# Nanobody edits against a Rahnella copper-binding protein

A tryptophan set in a loop between a lysine and a proline marks the site on our target, a copper-binding protein from Rahnella. The binder is a nanobody. The structures and binding effects described here may be plausible, but all are computed and none is measured.

Target sequence: MDGHTMAMENVQTYESEGVITQWQSDRVGISHHAIPALKWPAMTMNFRLPPEIAANSLPAGTPVAFSFVKTDTAYQLLTLTPLKR

Starting nanobody: QVQLQESGGGLVQPGGSLRLSCAASGFTFSSHPMSWVRQAPGEGREWVSYISDDGDMLYYADSVKGRFTIARDNVKNTLYLLMDSLKSDDTAVYYCARFKEKLPGYLRDESYDVWGQGTQVTVSS

The two are predicted to dock like this:
């Protein structure tokens, strides 16, 4: 009766905030705060860009909130939102 | 003087976590893919994880998938391995290793030209 949710436990999604450091056609560099769920320090990483986000680049220095998935092969960006203030 | 220096190893209980660091100096860190490789007592070296030069491609050995996470910071010139859900079979010396080539064809020992000195991880109750 309660088995319909079991497969979803393997999706690993994370959220953080940071500043755009570099924008390339298929990836974005973000200097982000520590991510406690991953036990990561504050660091600068590249994330793979989905096409819908890649079309709307942001300048280096733009503060952002973002989410990503950690897959077996990549850090794939899911959402990216400029922070206005 | 090209160097890799691991740190963060130690003694941990089963189910515990550790974060290994590898500090790179003397070369352009962001131009080289990197791996973690481990060696248990009395055993050959075992490849653990790979990360591409810009961090956009990752691979893991089946024995560590879902438990270990590789990451790199090309600004701080540091490679990381976060180890969760540690088991006694994870006991080993862990090395970071630099690939000779930007696009290596193989994950074998001869594909690496710089090795760290290693950091000991011991998982025991």
């Amino acid at each position: 009766m309660d088995g319909h949710t079991m497969a979803m436990e393997n999706v690993q999604t994370y959220e953080s905030e940071g500043v755009i450091t570099q924008w390339q056609s298929d990836r974005v560099g973000i200097s982000h705060h520590a991510i406690p769920a991953l036990k990561w320090p504050a660091m600068t990483m590249n994330f793979r860009l989905p096409p819908e986000i890649a079309a709307n680049s942001l300048p280096a220095g733009t503060p952002v909130a973002f989410s990503f998935v950690k897959t077996d092969t990549a850090y794939q960006l899911l959402t990216l939102t400029p922070l206005k203030r | 003087q090209v160097q890799l220096q691991e740190s963060g190893g130690g003694l941990v209980q089963p189910g515990g976590s550790l974060r290994l660091s590898c500090a790179a100096s003397g070369f352009t860190f962001s131009s080289h893919p990197m791996s973690w490789v481990r060696q248990a007592p009395g055993e050959g070296r075992e490849w653990v994880s790979y990360i591409s030069d810009d961090g956009d491609m990752l691979y893991y050995a089946d024995s560590v998938k879902g438990r270990f996470t590789i990451a790199r910071d090309n600004v701080k010139n540091t490679l990381y391995l976060l180890m969760d859900s540690l088991k006694s079979d994870d006991t080993a010396v862990y090395y970071c290793a630099r690939f000779k080539e930007k696009l290596p064809g193989y994950l074998r020992d001869e594909s690496y030209d710089v090795w760290g000195q290693g950091t000991q991880v011991t998982v025991s109750s």

Numbering is sequential along each chain, with no antibody scheme applied. The nanobody lies side-on, its framework covering target Leu38 to Thr44, including that tryptophan, Trp40. Its CDR2 loop meets target Arg27, Asn46, Arg48 and the stretch from Asp72 to Tyr75. Each trial is made from, and compared with, the best design so far, called the template.

Trial 1. Binder leucine 58 goes to isoleucine. This CDR2 leucine rests against target Thr73, Ala74 and Tyr75 and shares a main-chain hydrogen bond with Thr73. The variant ranks lower. It cannot be placed reliably on the target, perhaps because branching next to the backbone spoils the fit.

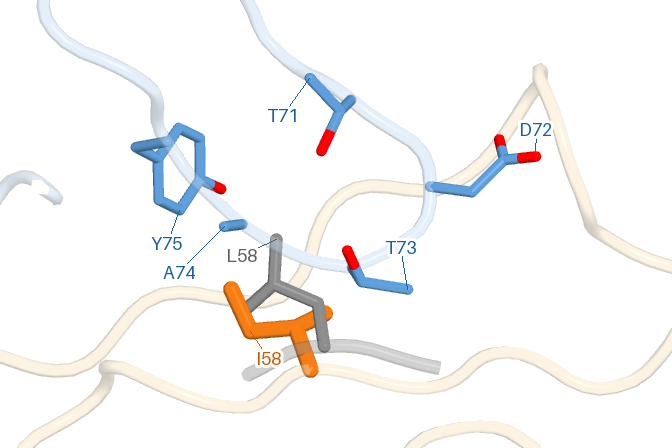
Leucine 58 to isoleucine beside target Thr71 to Tyr75, with the old side chain gray, the new one orange and the target blue. Here and below, any dashes link polar atoms that lie close in one sampled model; only those that persist from model to model count as bonds in the text.

Trial 2. In CDR1, histidine 32, which has no consistent contact with the target, changes to tyrosine. Predicted affinity falls. No dependable complex emerges, and the contacts do not explain why.

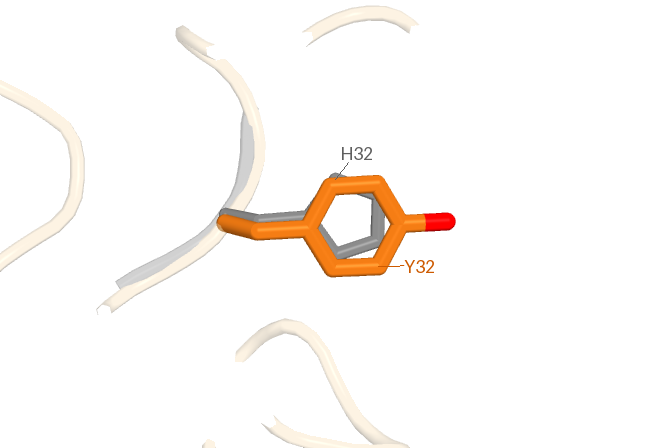
Histidine 32 to tyrosine, with no target residue near enough to draw.

Trial 3. The edit is aspartate 54 to valine, in CDR2. The aspartate forms a salt bridge with target Arg27, and its backbone hydrogen-bonds to target Asn46. The change is predicted to boost binding and enters the template. Valine keeps the backbone bond and leans on Arg27, while binder Asp56 also loses its salt bridge to that arginine. Nonpolar contact may be worth more here than ion pairs that compete with water.

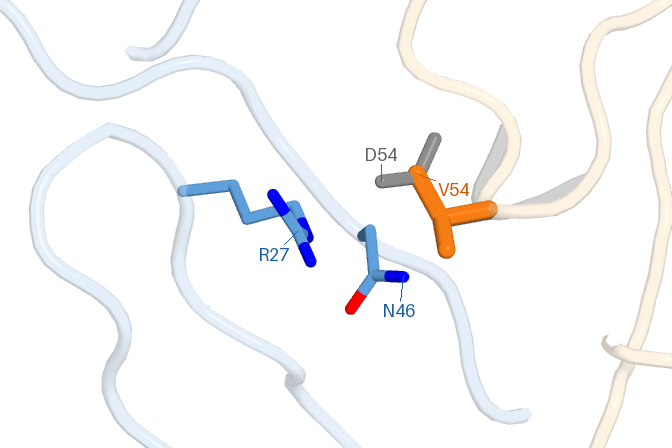
Aspartate 54 to valine, with target Arg27 and Asn46.

Trial 4. Binder glycine 55, which just brushes target Asn46 and Tyr75, changes to lysine. This is computed to be strongly unfavorable. The binding geometry becomes uncertain; the loop probably needs glycine's backbone freedom or has little room for a side chain.

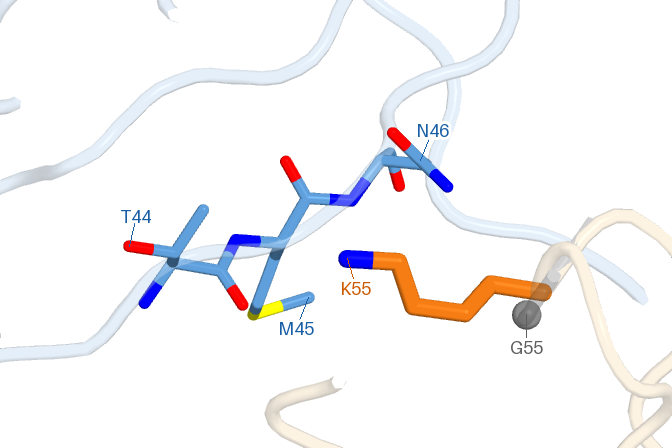
Glycine 55 to lysine, overlaid on the template complex near target Thr44, Met45 and Asn46.

Trial 5. Two CDR2 edits come together, aspartate 56 to asparagine and tyrosine 59 to asparagine. Asp56 sits near the like-charged target Asp26 and bonds through its backbone to target Arg48, while Tyr59 grazes target Asp72 and Thr73. The pair is expected to reduce affinity. There is no trustworthy complex to inspect, and neither edit can be singled out.

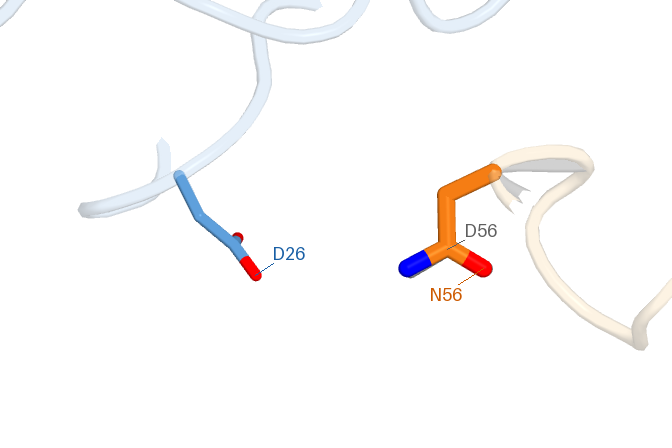
Aspartate 56 to asparagine, overlaid on the template complex beside target Asp26.

Trial 6. Binder valine 54 goes to leucine and aspartate 56 to glycine. The valine contacts target Arg27 and Asn46, and the aspartate lies by target Asp26 and Arg48. Predicted affinity falls sharply. The nanobody finds no clear placement, which could reflect extra bulk at 54, a loop loosened by consecutive glycines, or both.

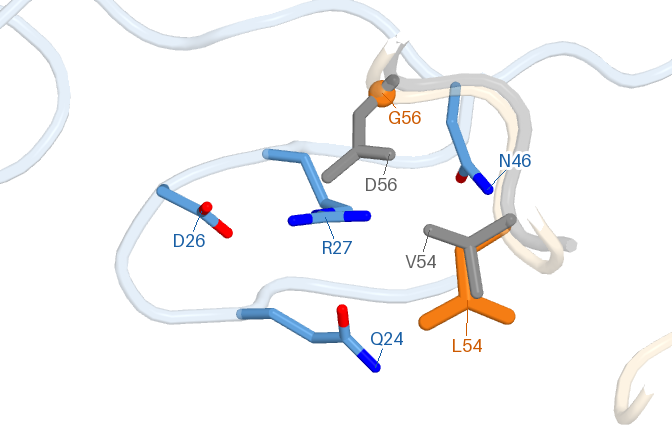
Valine 54 to leucine and aspartate 56 to glycine, with target Gln24, Asp26, Arg27 and Asn46.

Trial 7. Binder methionine 57, in glancing contact with target Arg48 and Thr73, changes to threonine. The ranking is essentially unchanged, so the template keeps methionine. Threonine hydrogen-bonds to Arg48, and binder Tyr60 settles against target Asp72. The new bond may only repay the cost of displacing water.

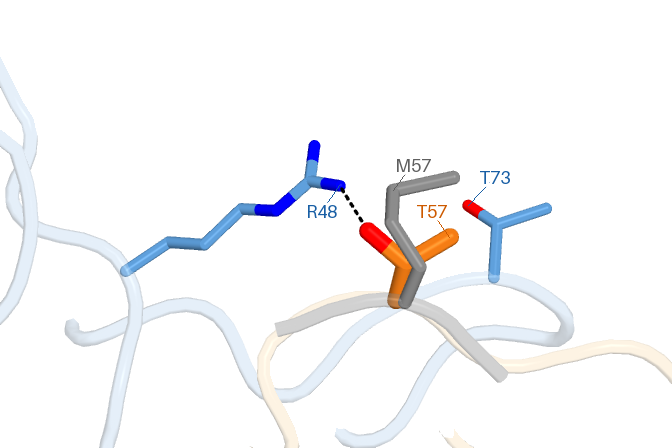
Methionine 57 to threonine, with target Arg48 and Thr73.

Trial 8. Binder leucine 58, lying along target Thr73 to Tyr75, changes to arginine. The edit is predicted to diminish binding greatly. No convincing arrangement results, suggesting that a long, charged side chain cannot reproduce leucine's nonpolar fit.

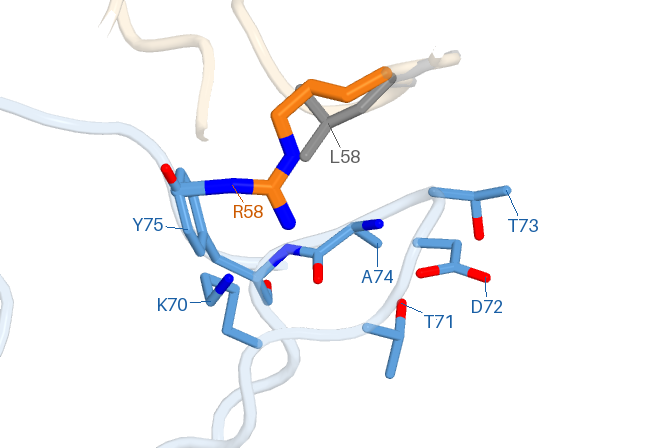
Leucine 58 to arginine, with target Lys70 to Tyr75.

Trial 9. Binder tyrosine 59, at the margin of target Asp72 and Thr73, changes to arginine. The variant ranks far higher and becomes the template. Arginine only skims Asp72, so attraction between their opposite charges is a likelier reason than close fit. Binder Tyr60 also comes against Asp72, but it did so in trial 7 without benefit.

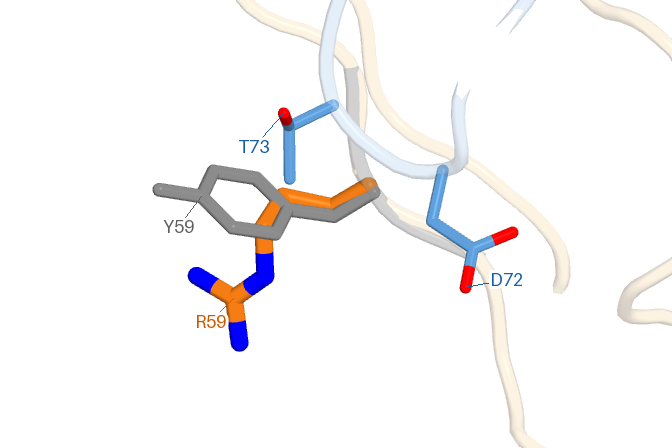
Tyrosine 59 to arginine, with target Asp72 and Thr73.

Trial 10. Binder aspartate 56, by target Asp26 and Arg48, goes to asparagine, and leucine 58, on target Thr73 to Tyr75, goes to isoleucine. Together they are computed to be highly unfavorable. Yet both backbone hydrogen bonds survive, the like-charge pairing disappears, and isoleucine also reaches target Asp72. These contacts do not account for the loss, though isoleucine alone ranked lower in trial 1.

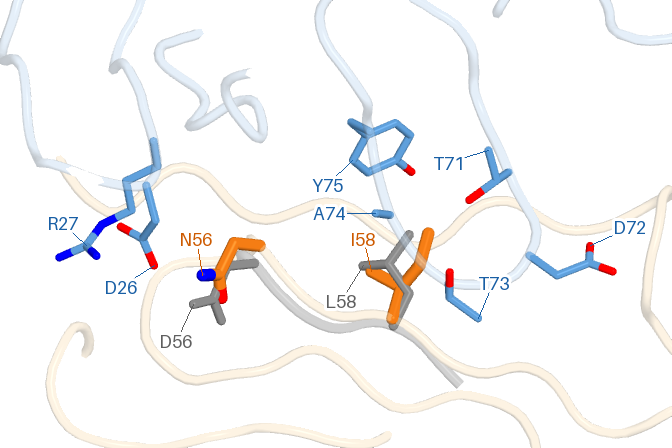
Aspartate 56 to asparagine and leucine 58 to isoleucine, with target Asp26, Arg27 and Thr71 to Tyr75.

Trial 11. The binder edits are glycine 55 to serine and leucine 58 to alanine. The glycine lightly meets target Asn46, and the leucine covers target Thr73 to Tyr75. A large reduction in affinity is expected. The complex is poorly defined; alanine presumably gives up packing, and serine may strain the loop.

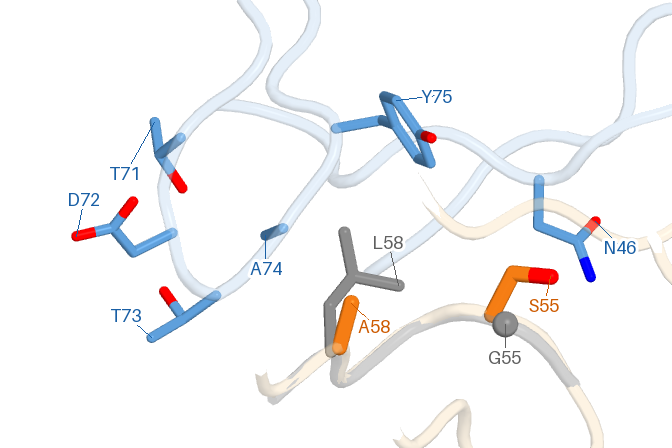
Glycine 55 to serine and leucine 58 to alanine, overlaid on the template complex with target Asn46 and Thr71 to Tyr75.

Trial 12. Methionine 57 goes to arginine in CDR2, and phenylalanine 99 to glycine in CDR3. The methionine just reaches target Thr73, and the phenylalanine has no lasting target contact. The combination is expected to enhance affinity, and both edits join the template. Arg57 brushes target Arg48 and Thr73, while Gly99 stays off the interface. The contacts offer no clear reason, and either edit could be responsible.

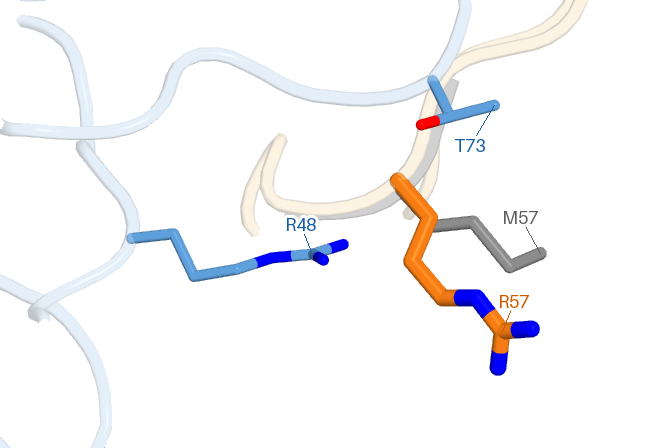
Methionine 57 to arginine, with target Arg48 and Thr73.

Trial 13. Binder glycine 55 changes to leucine and arginine 57 to asparagine. Both make faint contacts, the first with target Asn46 and Tyr75, the second with target Arg48 and Thr73. The design ranks far lower. Asn57 keeps those light contacts, Leu55 lies against target Arg27, and the backbone of binder Val54 bonds to that arginine, but binder Lys65 loses its contact with target Asp72. The loop may be shifting at a cost to the overall fit.

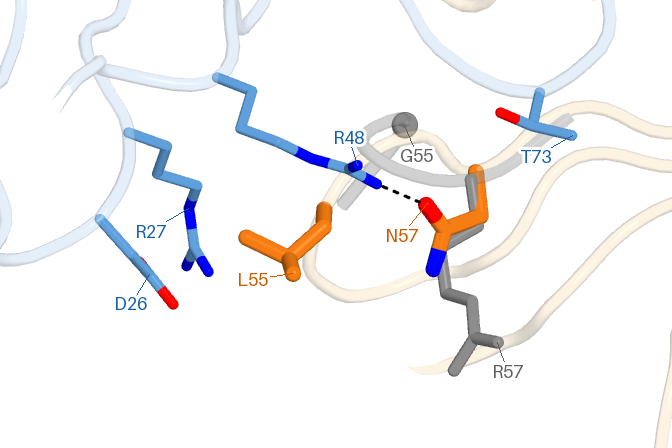
Glycine 55 to leucine and arginine 57 to asparagine, with the template overlaid on the new complex near target Asp26, Arg27, Arg48 and Thr73.

Trial 14. Binder arginine 59, grazing target Asp72 and Thr73, goes back to tyrosine. The reversal is predicted to diminish binding. Tyrosine still brushes Asp72, which supports the inference that charge is what matters here.

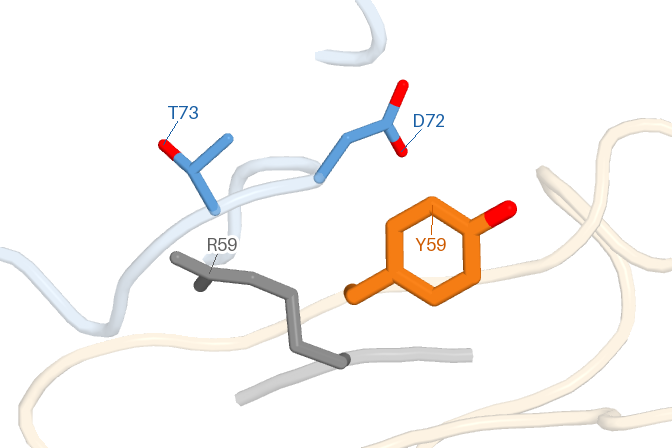
Arginine 59 to tyrosine, with target Asp72 and Thr73.

Trial 15. Binder glycine 55, near target Asn46 and Tyr75, changes to threonine, and leucine 58, against target Thr73 to Tyr75, to arginine. Predicted affinity falls steeply. No reliable binding mode appears, as with Arg58 alone in trial 8, so threonine's share is unknown.

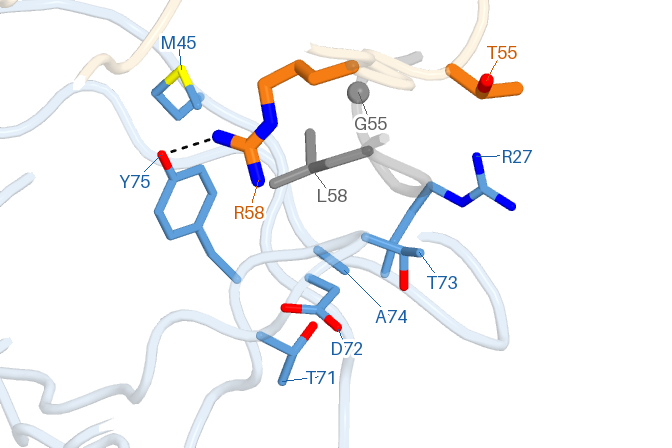
Glycine 55 to threonine and leucine 58 to arginine, with target Arg27, Met45 and Thr71 to Tyr75.

Trial 16. In CDR3, glycine 105, which makes no persistent target contact, changes to glutamate. The edit is computed to be about neutral and is not kept. Glutamate does not engage the target either, which probably explains the indifference.

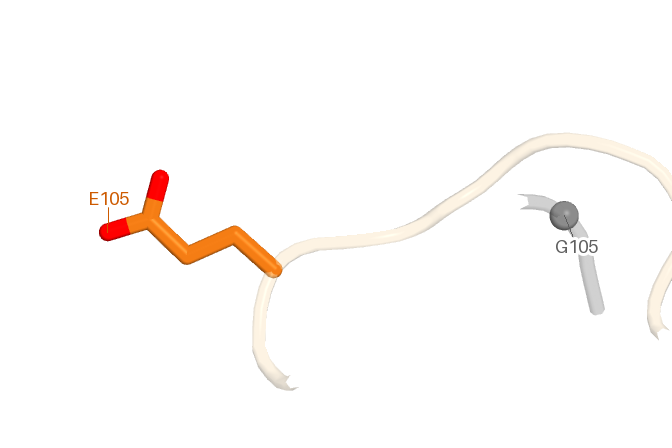
Glycine 105 to glutamate, with the template overlaid on the new complex and no target residue in range.

Trial 17. Binder arginine 57 goes to tyrosine and leucine 58 to aspartate. The arginine skims target Arg48 and Thr73, and the leucine sits on target Thr73 to Tyr75. This variant ranks much lower. Its placement is unresolved, but aspartate would remove nonpolar surface and put negative charge near target Asp72.

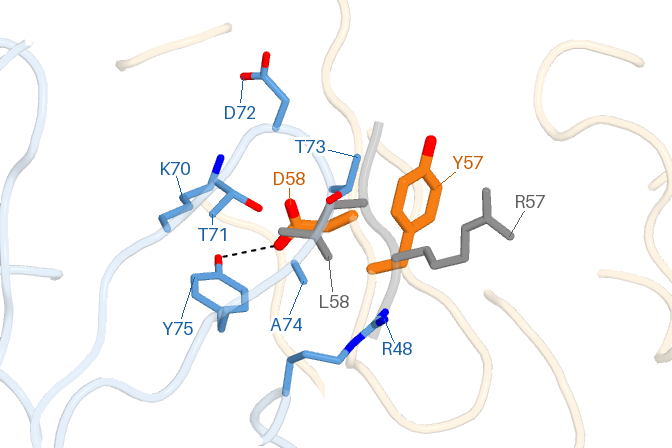
Arginine 57 to tyrosine and leucine 58 to aspartate, with target Arg48 and Lys70 to Tyr75.

Trial 18. Binder valine 54, resting on target Arg27, changes to serine, and glycine 55, beside target Asn46 and Tyr75, to alanine. The edits are expected to reduce affinity markedly. Serine keeps the backbone bond to Asn46 but leaves Arg27, and alanine finds no stable partner. Binder Ala71 now meets target Trp40, and binder Asp56 moves away from target Asp26, but lost packing or an altered loop apparently outweighs both.

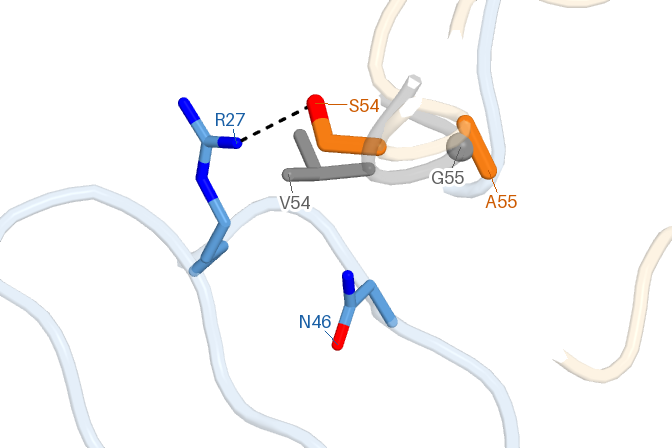
Valine 54 to serine and glycine 55 to alanine, with target Arg27 and Asn46.

The best design overall is the template from trial 12, carrying aspartate 54 to valine, methionine 57 to arginine, tyrosine 59 to arginine and phenylalanine 99 to glycine. It ranks far higher than the start, and its interface is predicted with moderate confidence.

Final nanobody: QVQLQESGGGLVQPGGSLRLSCAASGFTFSSHPMSWVRQAPGEGREWVSYISDVGDRLRYADSVKGRFTIARDNVKNTLYLLMDSLKSDDTAVYYCARGKEKLPGYLRDESYDVWGQGTQVTVSS

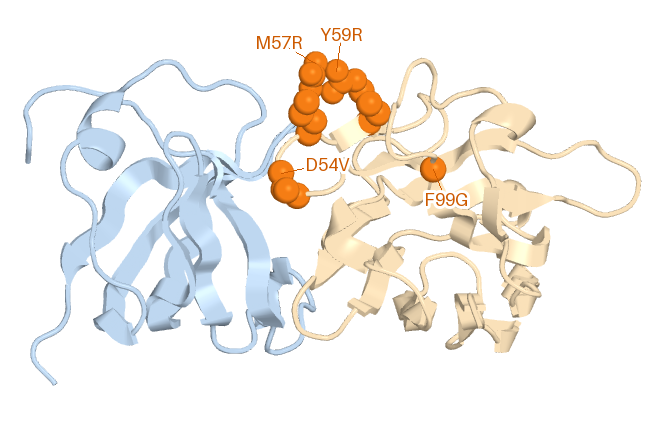
The final complex, with the target pale blue, the binder pale orange and the side chains that differ from the start as orange spheres.

Much of the modelled interface belongs to the framework. Binder Ser17, Arg19 and Asp84 make polar contacts with target Lys39, while binder Thr69, Asp73, Val75, Tyr80 and Leu82 cover target Trp40, Pro41, Met43 and Thr44. No trial edits these positions, so their preferences are untested.

In the binder's CDR2, the predictions favor a compact nonpolar valine at 54 against target Arg27, glycine at 55, leucine at 58 along target Thr73 to Tyr75, and a positive arginine at 59 near target Asp72. They also favor keeping binder Asp56, although it is only ever replaced alongside another edit. Binder position 57 seems more tolerant, with arginine favored in company with Gly99. They disfavor adding a side chain at 55, though only lysine is tested alone, and changing the shape or charge of residue 58, even by as little as a move to isoleucine.